The target is small ribosomal subunit protein uS15 from Prochlorococcus marinus subsp. pastoris.

Target sequence: MTLDTAEKQKLIESHQVHATDTGSVEVQVAMLSERISKLSDHLQGNIHDYASRQGLLKMIGKRKRLLSYIKGKNPQNYQDLIKKIGIRG

Starting nanobody, numbered sequentially along the chain: QVQLQESGGGLVQAGGSLRVSCAASGRTDDINVTAWFRQAPGKEREFLAAMYDDVFLRYGDSVRGRFTISRDYAKNSVDLQLDGLRPEDTAVYYCAAATDLSFDVGPEEFDYWGQGTQVTVSS

In silico complex, binder last:
Amino acid sequence: MTLDTAEKQKLIESHQVHATDTGSVEVQVAMLSERISKLSDHLQGNIHDYASRQGLLKMIGKRKRLLSYIKGKNPQNYQDLIKKIGIRG
Amino acid sequence: QVQLQESGGGLVQAGGSLRVSCAASGRTDDINVTAWFRQAPGKEREFLAAMYDDVFLRYGDSVRGRFTISRDYAKNSVDLQLDGLRPEDTAVYYCAAATDLSFDVGPEEFDYWGQGTQVTVSS
Repeated sequence: MTLDTAEKQKLIESHQVHATDTGSVEVQVAMLSERISKLSDHLQGNIHDYASRQGLLKMIGKRKRLLSYIKGKNPQNYQDLIKKIGIRG
Repeated sequence: QVQLQESGGGLVQAGGSLRVSCAASGRTDDINVTAWFRQAPGKEREFLAAMYDDVFLRYGDSVRGRFTISRDYAKNSVDLQLDGLRPEDTAVYYCAAATDLSFDVGPEEFDYWGQGTQVTVSS
């Protein structure tokens, strides 16, 4: 599942801070989180869609790596981000 | 590398509830999947629930709606809330963790296992 243009713009606007070392990474995490949610919903009714299963796992892994990067560079941005996307890590 | 310790098992009456908890120590950043299994006497380990990096939850069909996996942030544990317990839920409950992300939930996919906690449900 991919995001359409309107969904992408909404996530960019709601997660943009100012120009920082990790600004675009926070947006990437937010986009991944929404794509993970949509793909998870798809798989509830389509568990045998093996390509989507692999896509879900790739996105989860990528998001974890990006979150670790943000946490290491700016712990406060990390805390703010995980509140916005509803995870604790 | 990673050590898992279950707690919260015990004896409970049918219809009751328990919460079992899984604490991890060591290199816990390497964990991508935390899962709960159970094993009744004479049976194979049965998948109950899994948490993929706190974002995607899965449940075994036999326990959907009765058991809930979650992270307890105060204890930093992965818990399984067991509601509507029946005598056939009597088993040793195991916490397991995997460093690889996989949709397969067979026991062989998990690298680390706890010692188990006994849950006994009486009539």

All structures and shifts in binding described here are computed predictions, not measurements.

## Step 1: Val55 and Phe56

The binder's CDR2 loop takes isoleucine in place of Val55 and tyrosine in place of Phe56, which is predicted to weaken binding. In the parent sequence, the best design so far, Val55 rests on target Ile60, and Phe56 on target Ser40 and Leu56. The variant cannot be placed reliably on the target, so contacts cannot tell which change is responsible. Neither is kept.

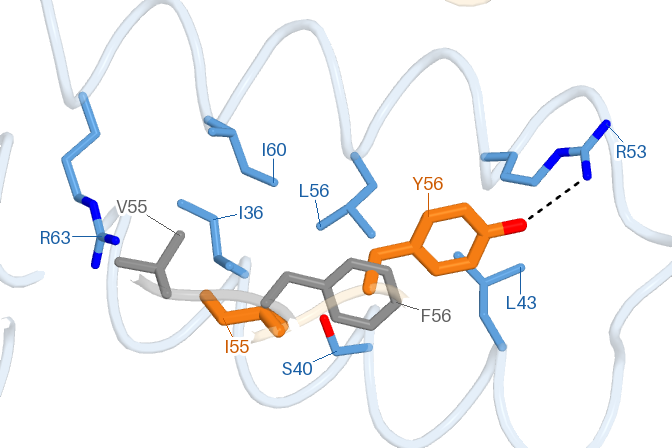
Ile55 and Tyr56 near target Ile36, Ser40, Leu56 and Ile60, with old side chains gray, new ones orange and target residues blue. Here and below, any dashes link polar atoms that lie close in one sampled model; a bond that most other predictions lack is treated as absent in the text.

## Step 2: Asp30

Glutamine in place of Asp30, in CDR1, leaves predicted binding about the same. The aspartate only grazes target Lys64 and the glutamine finds no lasting partner, so the lost charge probably contributes little. The parent sequence stays.

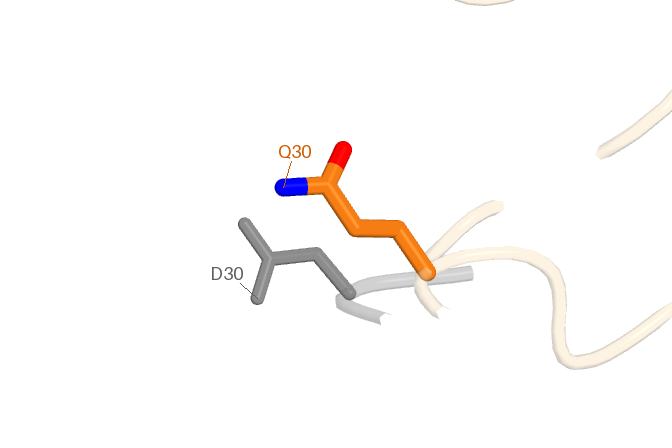
Glutamine in place of Asp30, with no target residue close enough to be drawn.

## Step 3: Phe103

With leucine in place of Phe103, in CDR3, the nanobody is a poorer predicted binder. The phenyl ring lies against target Arg53, Leu56 and Leu57, whereas the variant has no dependable pose. Leucine is also hydrophobic, but may be too small to cover this patch. Phe103 stays.

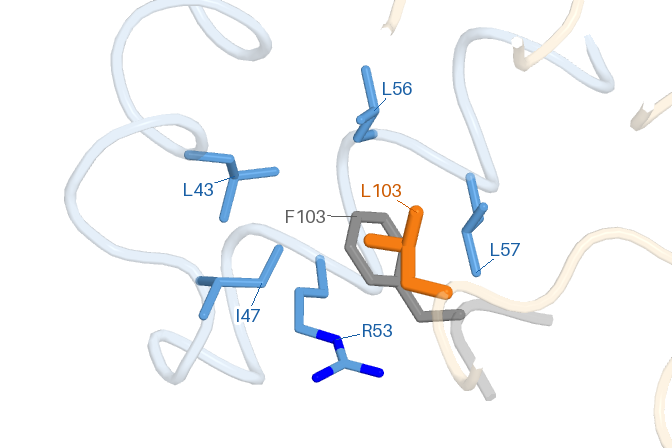
Leucine in place of Phe103, near target Arg53, Leu56 and Leu57.

## Step 4: Val55

Tryptophan in place of Val55 makes the design less likely to bind, by the model, and is dropped. Valine meets target Ile60, but with tryptophan the arrangement of the complex becomes uncertain. Its broad, rigid rings may not fit against the target's helices.

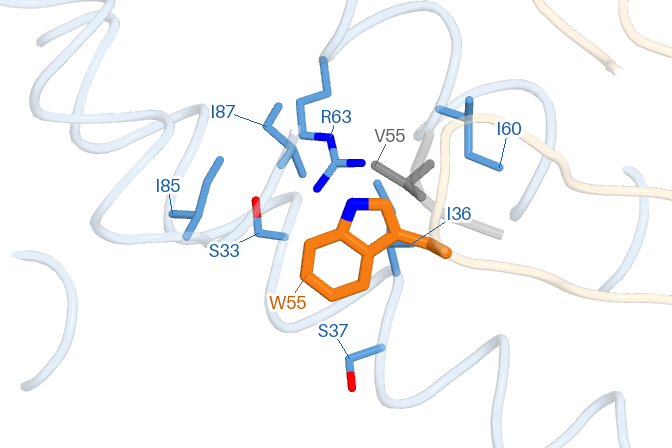
Tryptophan in place of Val55, near target Ser33, Ile36, Ile60 and Arg63.

## Step 5: Val55

Isoleucine in place of Val55, this time alone, is predicted to strengthen binding greatly. Where valine reaches only target Ile60, isoleucine also meets target Ser33, Ile36 and Arg63. Binder Phe56 gains contact with target Ile60, while binder Leu101 loses target Leu57.

Isoleucine keeps valine's branched shape and adds one carbon, which plausibly fills spare room without tryptophan's bulk. The result also suggests that Tyr56 is the liability in step 1. This variant becomes the parent sequence.

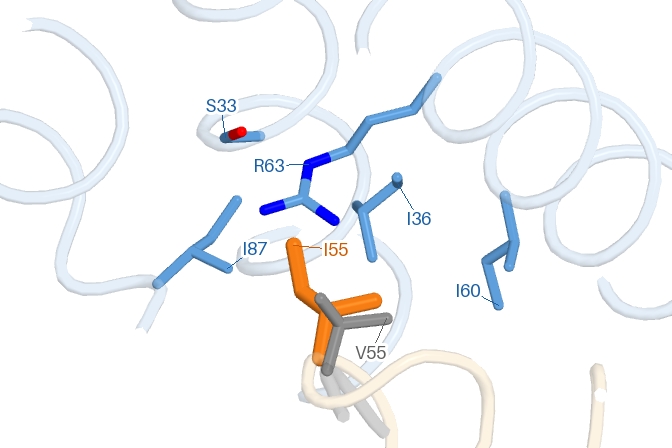
Isoleucine in place of Val55, among target Ser33, Ile36, Ile60 and Arg63.

## Step 6: Phe56 and Arg58

CDR2 receives tyrosine in place of Phe56 and leucine in place of Arg58, and the modelled interface deteriorates sharply. In the parent sequence, Phe56 sits against target Ser40, Leu56 and Ile60, while Arg58 has no consistent partner. The variant yields no trustworthy pose to explain the loss, and both changes are discarded.

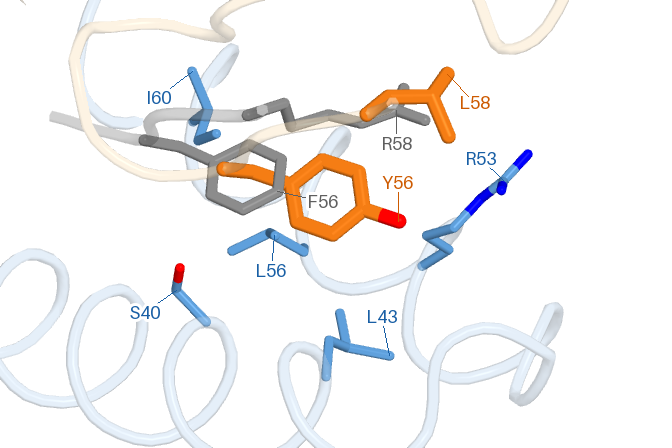
The changes to Tyr56 and Leu58, near target Ser40, Arg53, Leu56 and Ile60.

## Step 7: Asp30 and Tyr52

Lysine in place of Asp30, with threonine in place of Tyr52 in CDR2, gives a far poorer predicted binder. Lys30 loses the faint touch on target Lys64, and Thr52 meets target Ile60 where tyrosine meets target Leu57. The salt bridge to target Arg63 passes from binder Asp53 to Asp54. Losing the ring may be costly, as may a positive charge near target Lys64, but the effects cannot be separated. Neither change is kept.

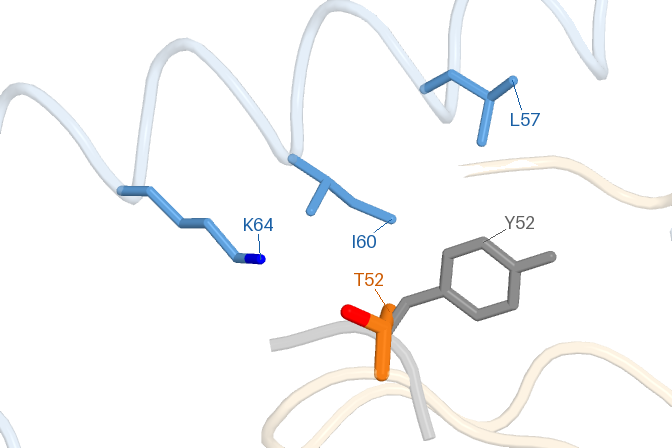
Threonine in place of Tyr52, near target Leu57, Ile60 and Lys64.

## Step 8: Asn32, Val33 and Phe56

This step puts serine in place of Asn32 and isoleucine in place of Val33, both in CDR1, and tyrosine in place of Phe56. The modelled interface improves, and all three are carried forward.

Ser32 gives up asparagine's hydrogen bond to target Lys64, position 33 still has no regular target contact, and Tyr56 keeps phenylalanine's partners. Elsewhere, binder Asp29 gains a salt bridge to target Lys71, and binder Tyr52 reaches target Ile60. Since Tyr56 also features in two earlier setbacks, its effect may depend on the neighbouring loops.

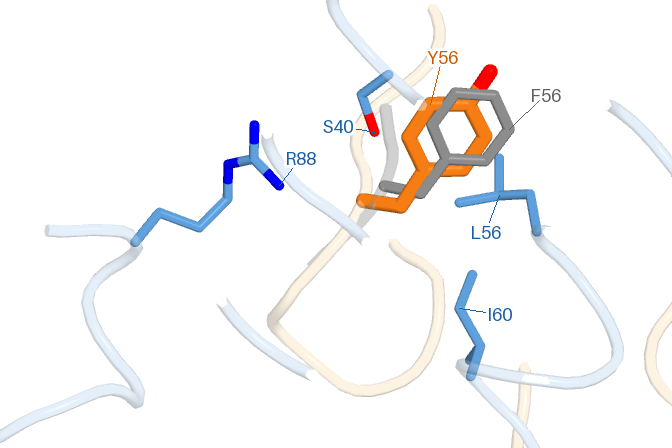
Tyrosine in place of Phe56, near target Ser40, Leu56 and Ile60.

## Step 9: Leu57 and Ala98

With lysine in place of the binder's Leu57 (CDR2) and methionine in place of Ala98 (CDR3), the design is a better predicted binder. The old leucine brushes target Arg88, and neither new side chain holds a target contact, so the benefit is probably indirect. Binder Asp54 gains a salt bridge to target Arg63, and binder Phe103 picks up contact with target Leu56. Binder Ile31 and Asp53 lose backbone hydrogen bonds, and Asp53 a salt bridge to target Lys64. Both changes join the parent sequence.

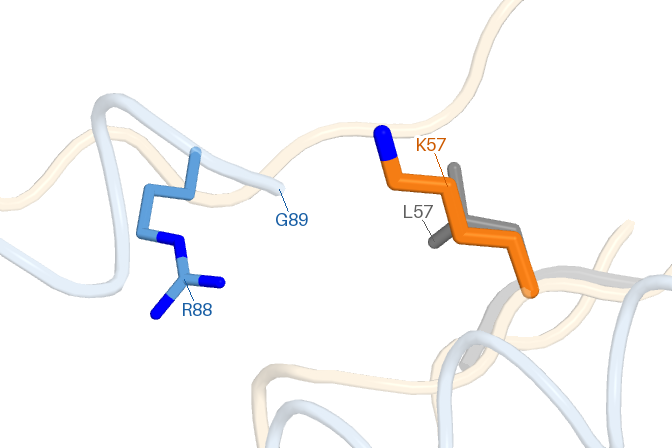
Lysine in place of binder Leu57, near target Arg88 and Gly89.

## Step 10: Ser32 and Phe103

Arginine in place of Ser32 and leucine in place of Phe103 are predicted to weaken binding greatly, and are dropped. Ser32 only skims target Lys64, whereas Phe103 covers target Arg53, Leu56 and Leu57. The variant's placement is unreliable. Leucine is already unfavorable alone, and arginine may add repulsion near the target's lysine.

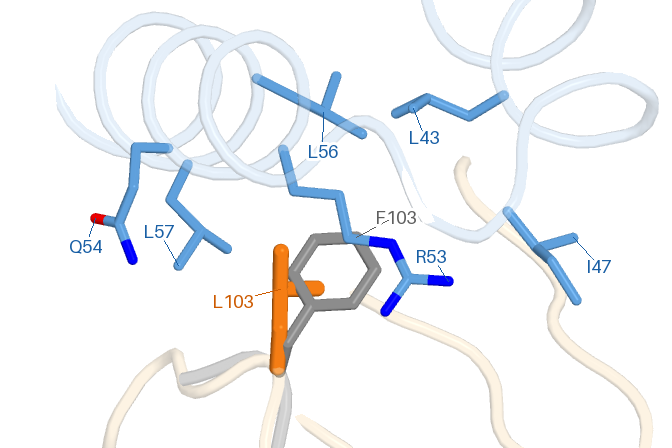
Leucine in place of Phe103, beside target Arg53, Gln54, Leu56 and Leu57.

## Step 11: Asp30

Asparagine in place of Asp30 makes no appreciable difference to predicted binding. Both side chains just reach target Lys64. Binder Asp29 loses its salt bridge to target Lys71, which suggests that this pairing is not essential. The parent sequence is retained.

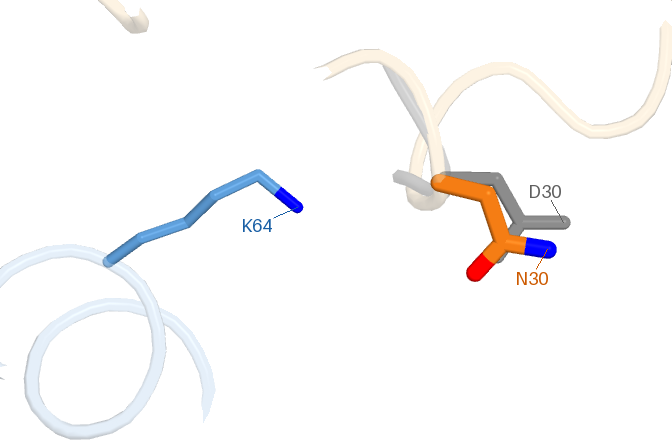
Asparagine in place of Asp30, beside target Lys64.

## Step 12: Asp54

Isoleucine in place of Asp54, in CDR2, leaves the design much less likely to bind, by the model. The salt bridge to target Arg63 gives way to packing against target Ile82, Ile85 and Gly86, and binder Phe103 loses target Leu56. The new nonpolar contacts apparently do not repay the loss of a well-placed charge pair. Asp54 stays.

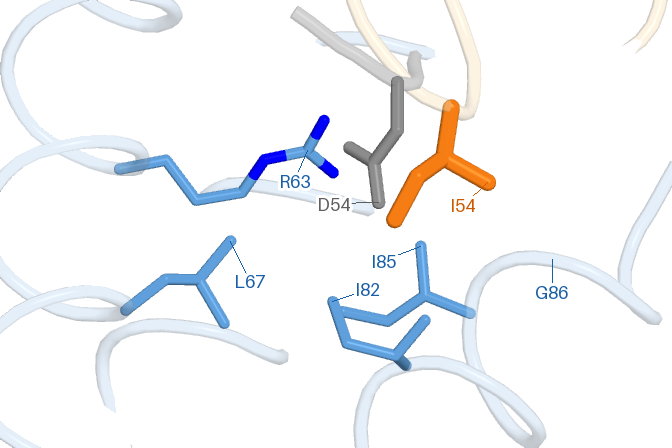
Isoleucine in place of Asp54, near target Arg63, Ile82, Ile85 and Gly86.

## Step 13: Ile55, Lys57 and Phe103

The binder takes threonine in place of Ile55, leucine in place of Lys57 and leucine in place of Phe103. Its modelled interface deteriorates severely, and none is kept. Thr55 hydrogen-bonds to target Arg63 but leaves target Ile60, the restored leucine grazes target Gln44, and Leu103 trades target Leu56 for Gln54. The pose shifts and binder Asp54 loses its salt bridge. Shrinking two hydrophobic anchors at once is a plausible cause.

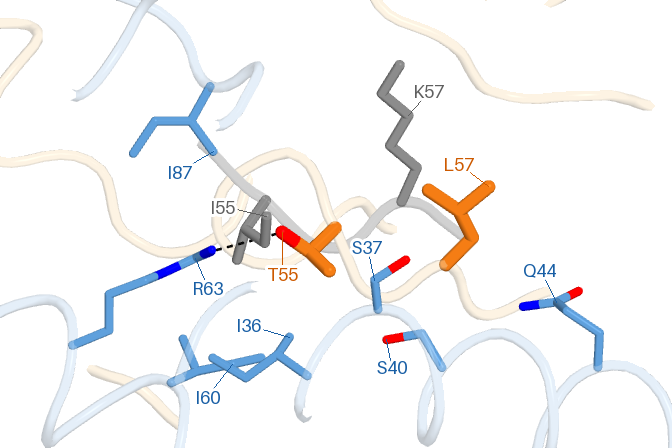
The changes to Thr55 and Leu57, near target Ile36, Gln44, Ile60 and Arg63.

## Step 14: Tyr52 and Tyr56

Phenylalanine in place of Tyr52 and leucine in place of Tyr56 produce a much poorer predicted binder. Phe52 only brushes target Leu57 and Ile60, against which tyrosine packs. The new leucine holds target Leu56 but loses target Ser40 and Ile60. Thinner coverage of that isoleucine may explain the result, though neither change is isolated. Both tyrosines stay.

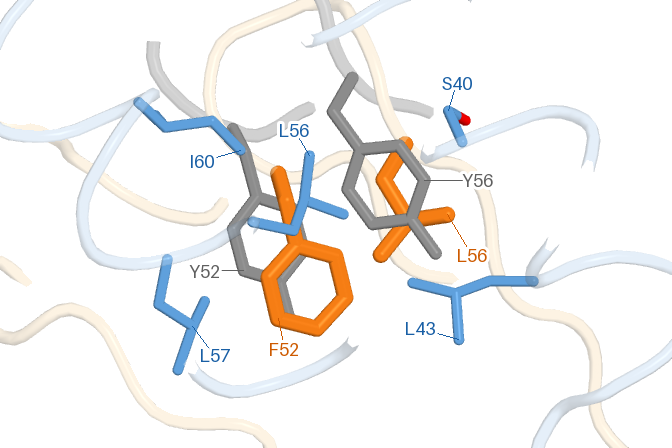
The changes to Phe52 and Leu56, near target Ser40, Leu56, Leu57 and Ile60.

## Step 15: Asp30 and Tyr52

Proline in place of Asp30, together with phenylalanine in place of Tyr52, is predicted to weaken binding sharply. In the parent sequence, Asp30 is marginal and Tyr52 lies on target Leu57 and Ile60, but the variant's contacts cannot be read with confidence. Proline may distort CDR1, or the tyrosine hydroxyl may matter. The pair is discarded.

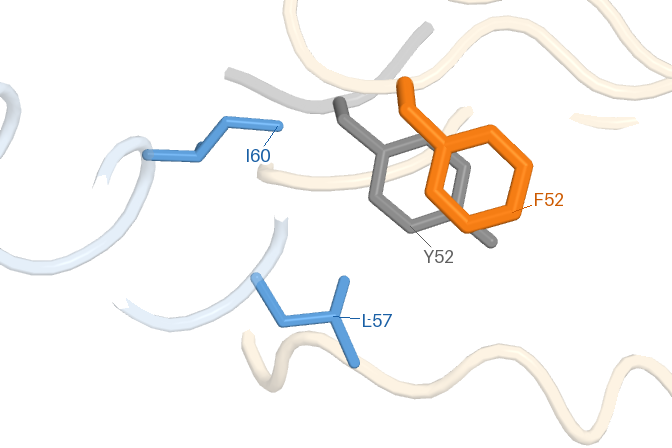
Phenylalanine in place of Tyr52, near target Leu57 and Ile60.

## Step 16: Asp29, Ser102 and Phe103

With glutamine in place of Asp29, phenylalanine in place of Ser102 and glutamate in place of Phe103, binding is far less likely, by the model. In CDR1, Gln29 keeps the backbone hydrogen bond to target Lys64 but loses the salt bridge to target Lys71. In CDR3, Phe102 hardly reaches target Leu57, like serine before it. Glu103 forms a salt bridge with target Arg53 but leaves target Leu56, suggesting that a matching charge cannot replace the ring. The parent sequence stands.

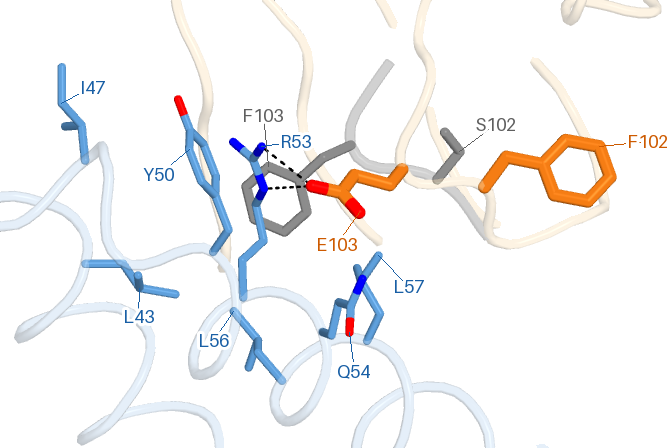
The changes to Phe102 and Glu103, near target Arg53, Leu56 and Leu57.

## Step 17: Tyr56, Leu101 and Phe103

This step combines methionine in place of Tyr56, valine in place of Leu101 and glutamate in place of Phe103. The modelled interface deteriorates greatly, and all three are dropped. The original side chains together cover target Leu56, Leu57 and Ile60, and no convincing pose emerges without them. That hydrophobic strip probably loses too much of its complement.

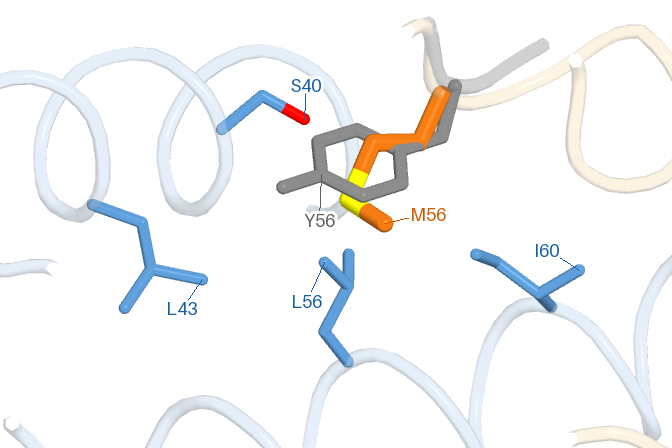
Methionine in place of Tyr56, laid onto the parent sequence's pose, near target Ser40, Leu56 and Ile60.

## Step 18: Ile31, Ser32 and Phe103

Valine in place of Ile31, with asparagine in place of both Ser32 and Phe103, makes a far poorer predicted binder. In CDR1, light touches on target Lys64 become hydrogen bonds. Asn103 hydrogen-bonds to target Arg53, but the ring's packing is gone. Binder Asp54 also loses its salt bridge, and binder Arg58 comes near the like-charged target Arg53. The added hydrogen bonds seem unable to offset these costs, and nothing is kept.

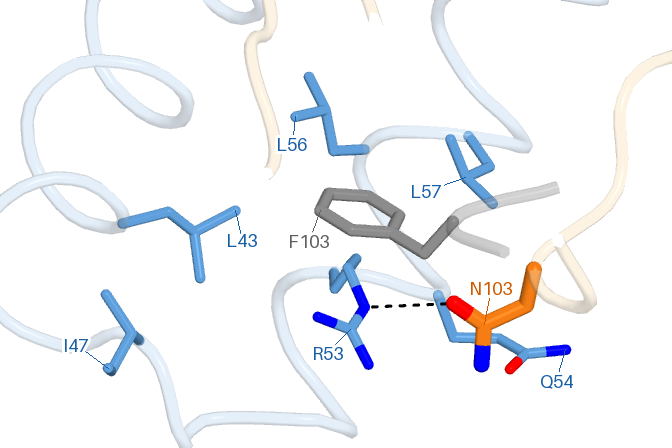
Asparagine in place of Phe103, near target Arg53, Leu56 and Leu57.

## Step 19: Tyr52, Asp53 and Phe103

Serine in place of Tyr52, glutamine in place of Asp53 and glutamate in place of Phe103 are predicted to weaken binding severely. In the parent sequence, Asp53 forms a salt bridge with target Arg63 and leans on target Lys64, while both rings meet target Leu57. The variant has no reliable pose, perhaps because it removes aromatic packing and a charge pair together. It is set aside.

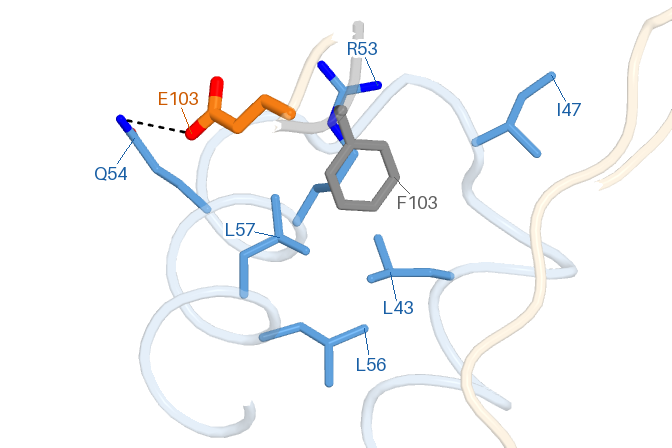
Glutamate in place of Phe103, near target Arg53, Leu56 and Leu57.

## What the predictions favor

The best design carries Ser32, Ile33, Ile55, Tyr56, Lys57 and Met98 from steps 5, 8 and 9, and is a far better predicted binder than the starting nanobody, with a confidently modelled interface.

Final sequence: QVQLQESGGGLVQAGGSLRVSCAASGRTDDISITAWFRQAPGKEREFLAAMYDDIYKRYGDSVRGRFTISRDYAKNSVDLQLDGLRPEDTAVYYCAAMTDLSFDVGPEEFDYWGQGTQVTVSS

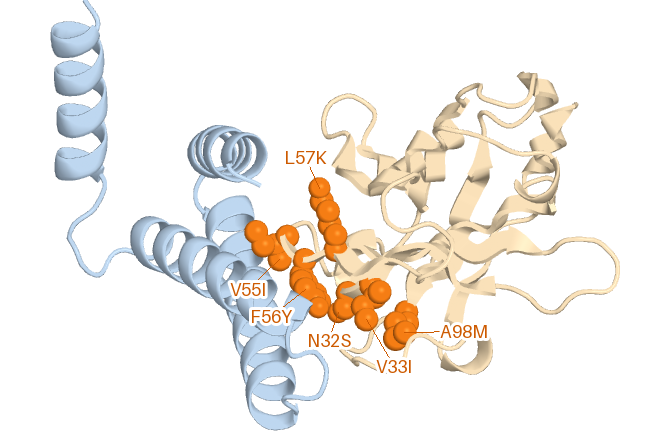
The whole final complex, with the target pale blue, the binder pale orange and side chains that differ from the start as orange spheres.

The predictions favor a binder that covers the helical strip of target Leu56, Leu57 and Ile60 with well-fitted hydrophobic side chains. The clearest preferences are isoleucine at binder position 55, over valine or tryptophan, and phenylalanine at 103. Tyr52, an aromatic ring at 56 and Leu101 complete the binder's packing surface, although these positions are only changed alongside others.

Beside that strip, the model favors acidic side chains facing the target's positive charges. Binder Asp53 and Asp54 pair with target Arg63, with the evidence firmest for Asp54. The bridge from binder Asp29 to target Lys71 seems dispensable, and binder position 30 accepts glutamine or asparagine.

The predictions argue against shrinking the binder's aromatic anchors, overfilling position 55, replacing Asp54 with a hydrophobic residue, or giving up hydrophobic packing for a new hydrogen bond or salt bridge.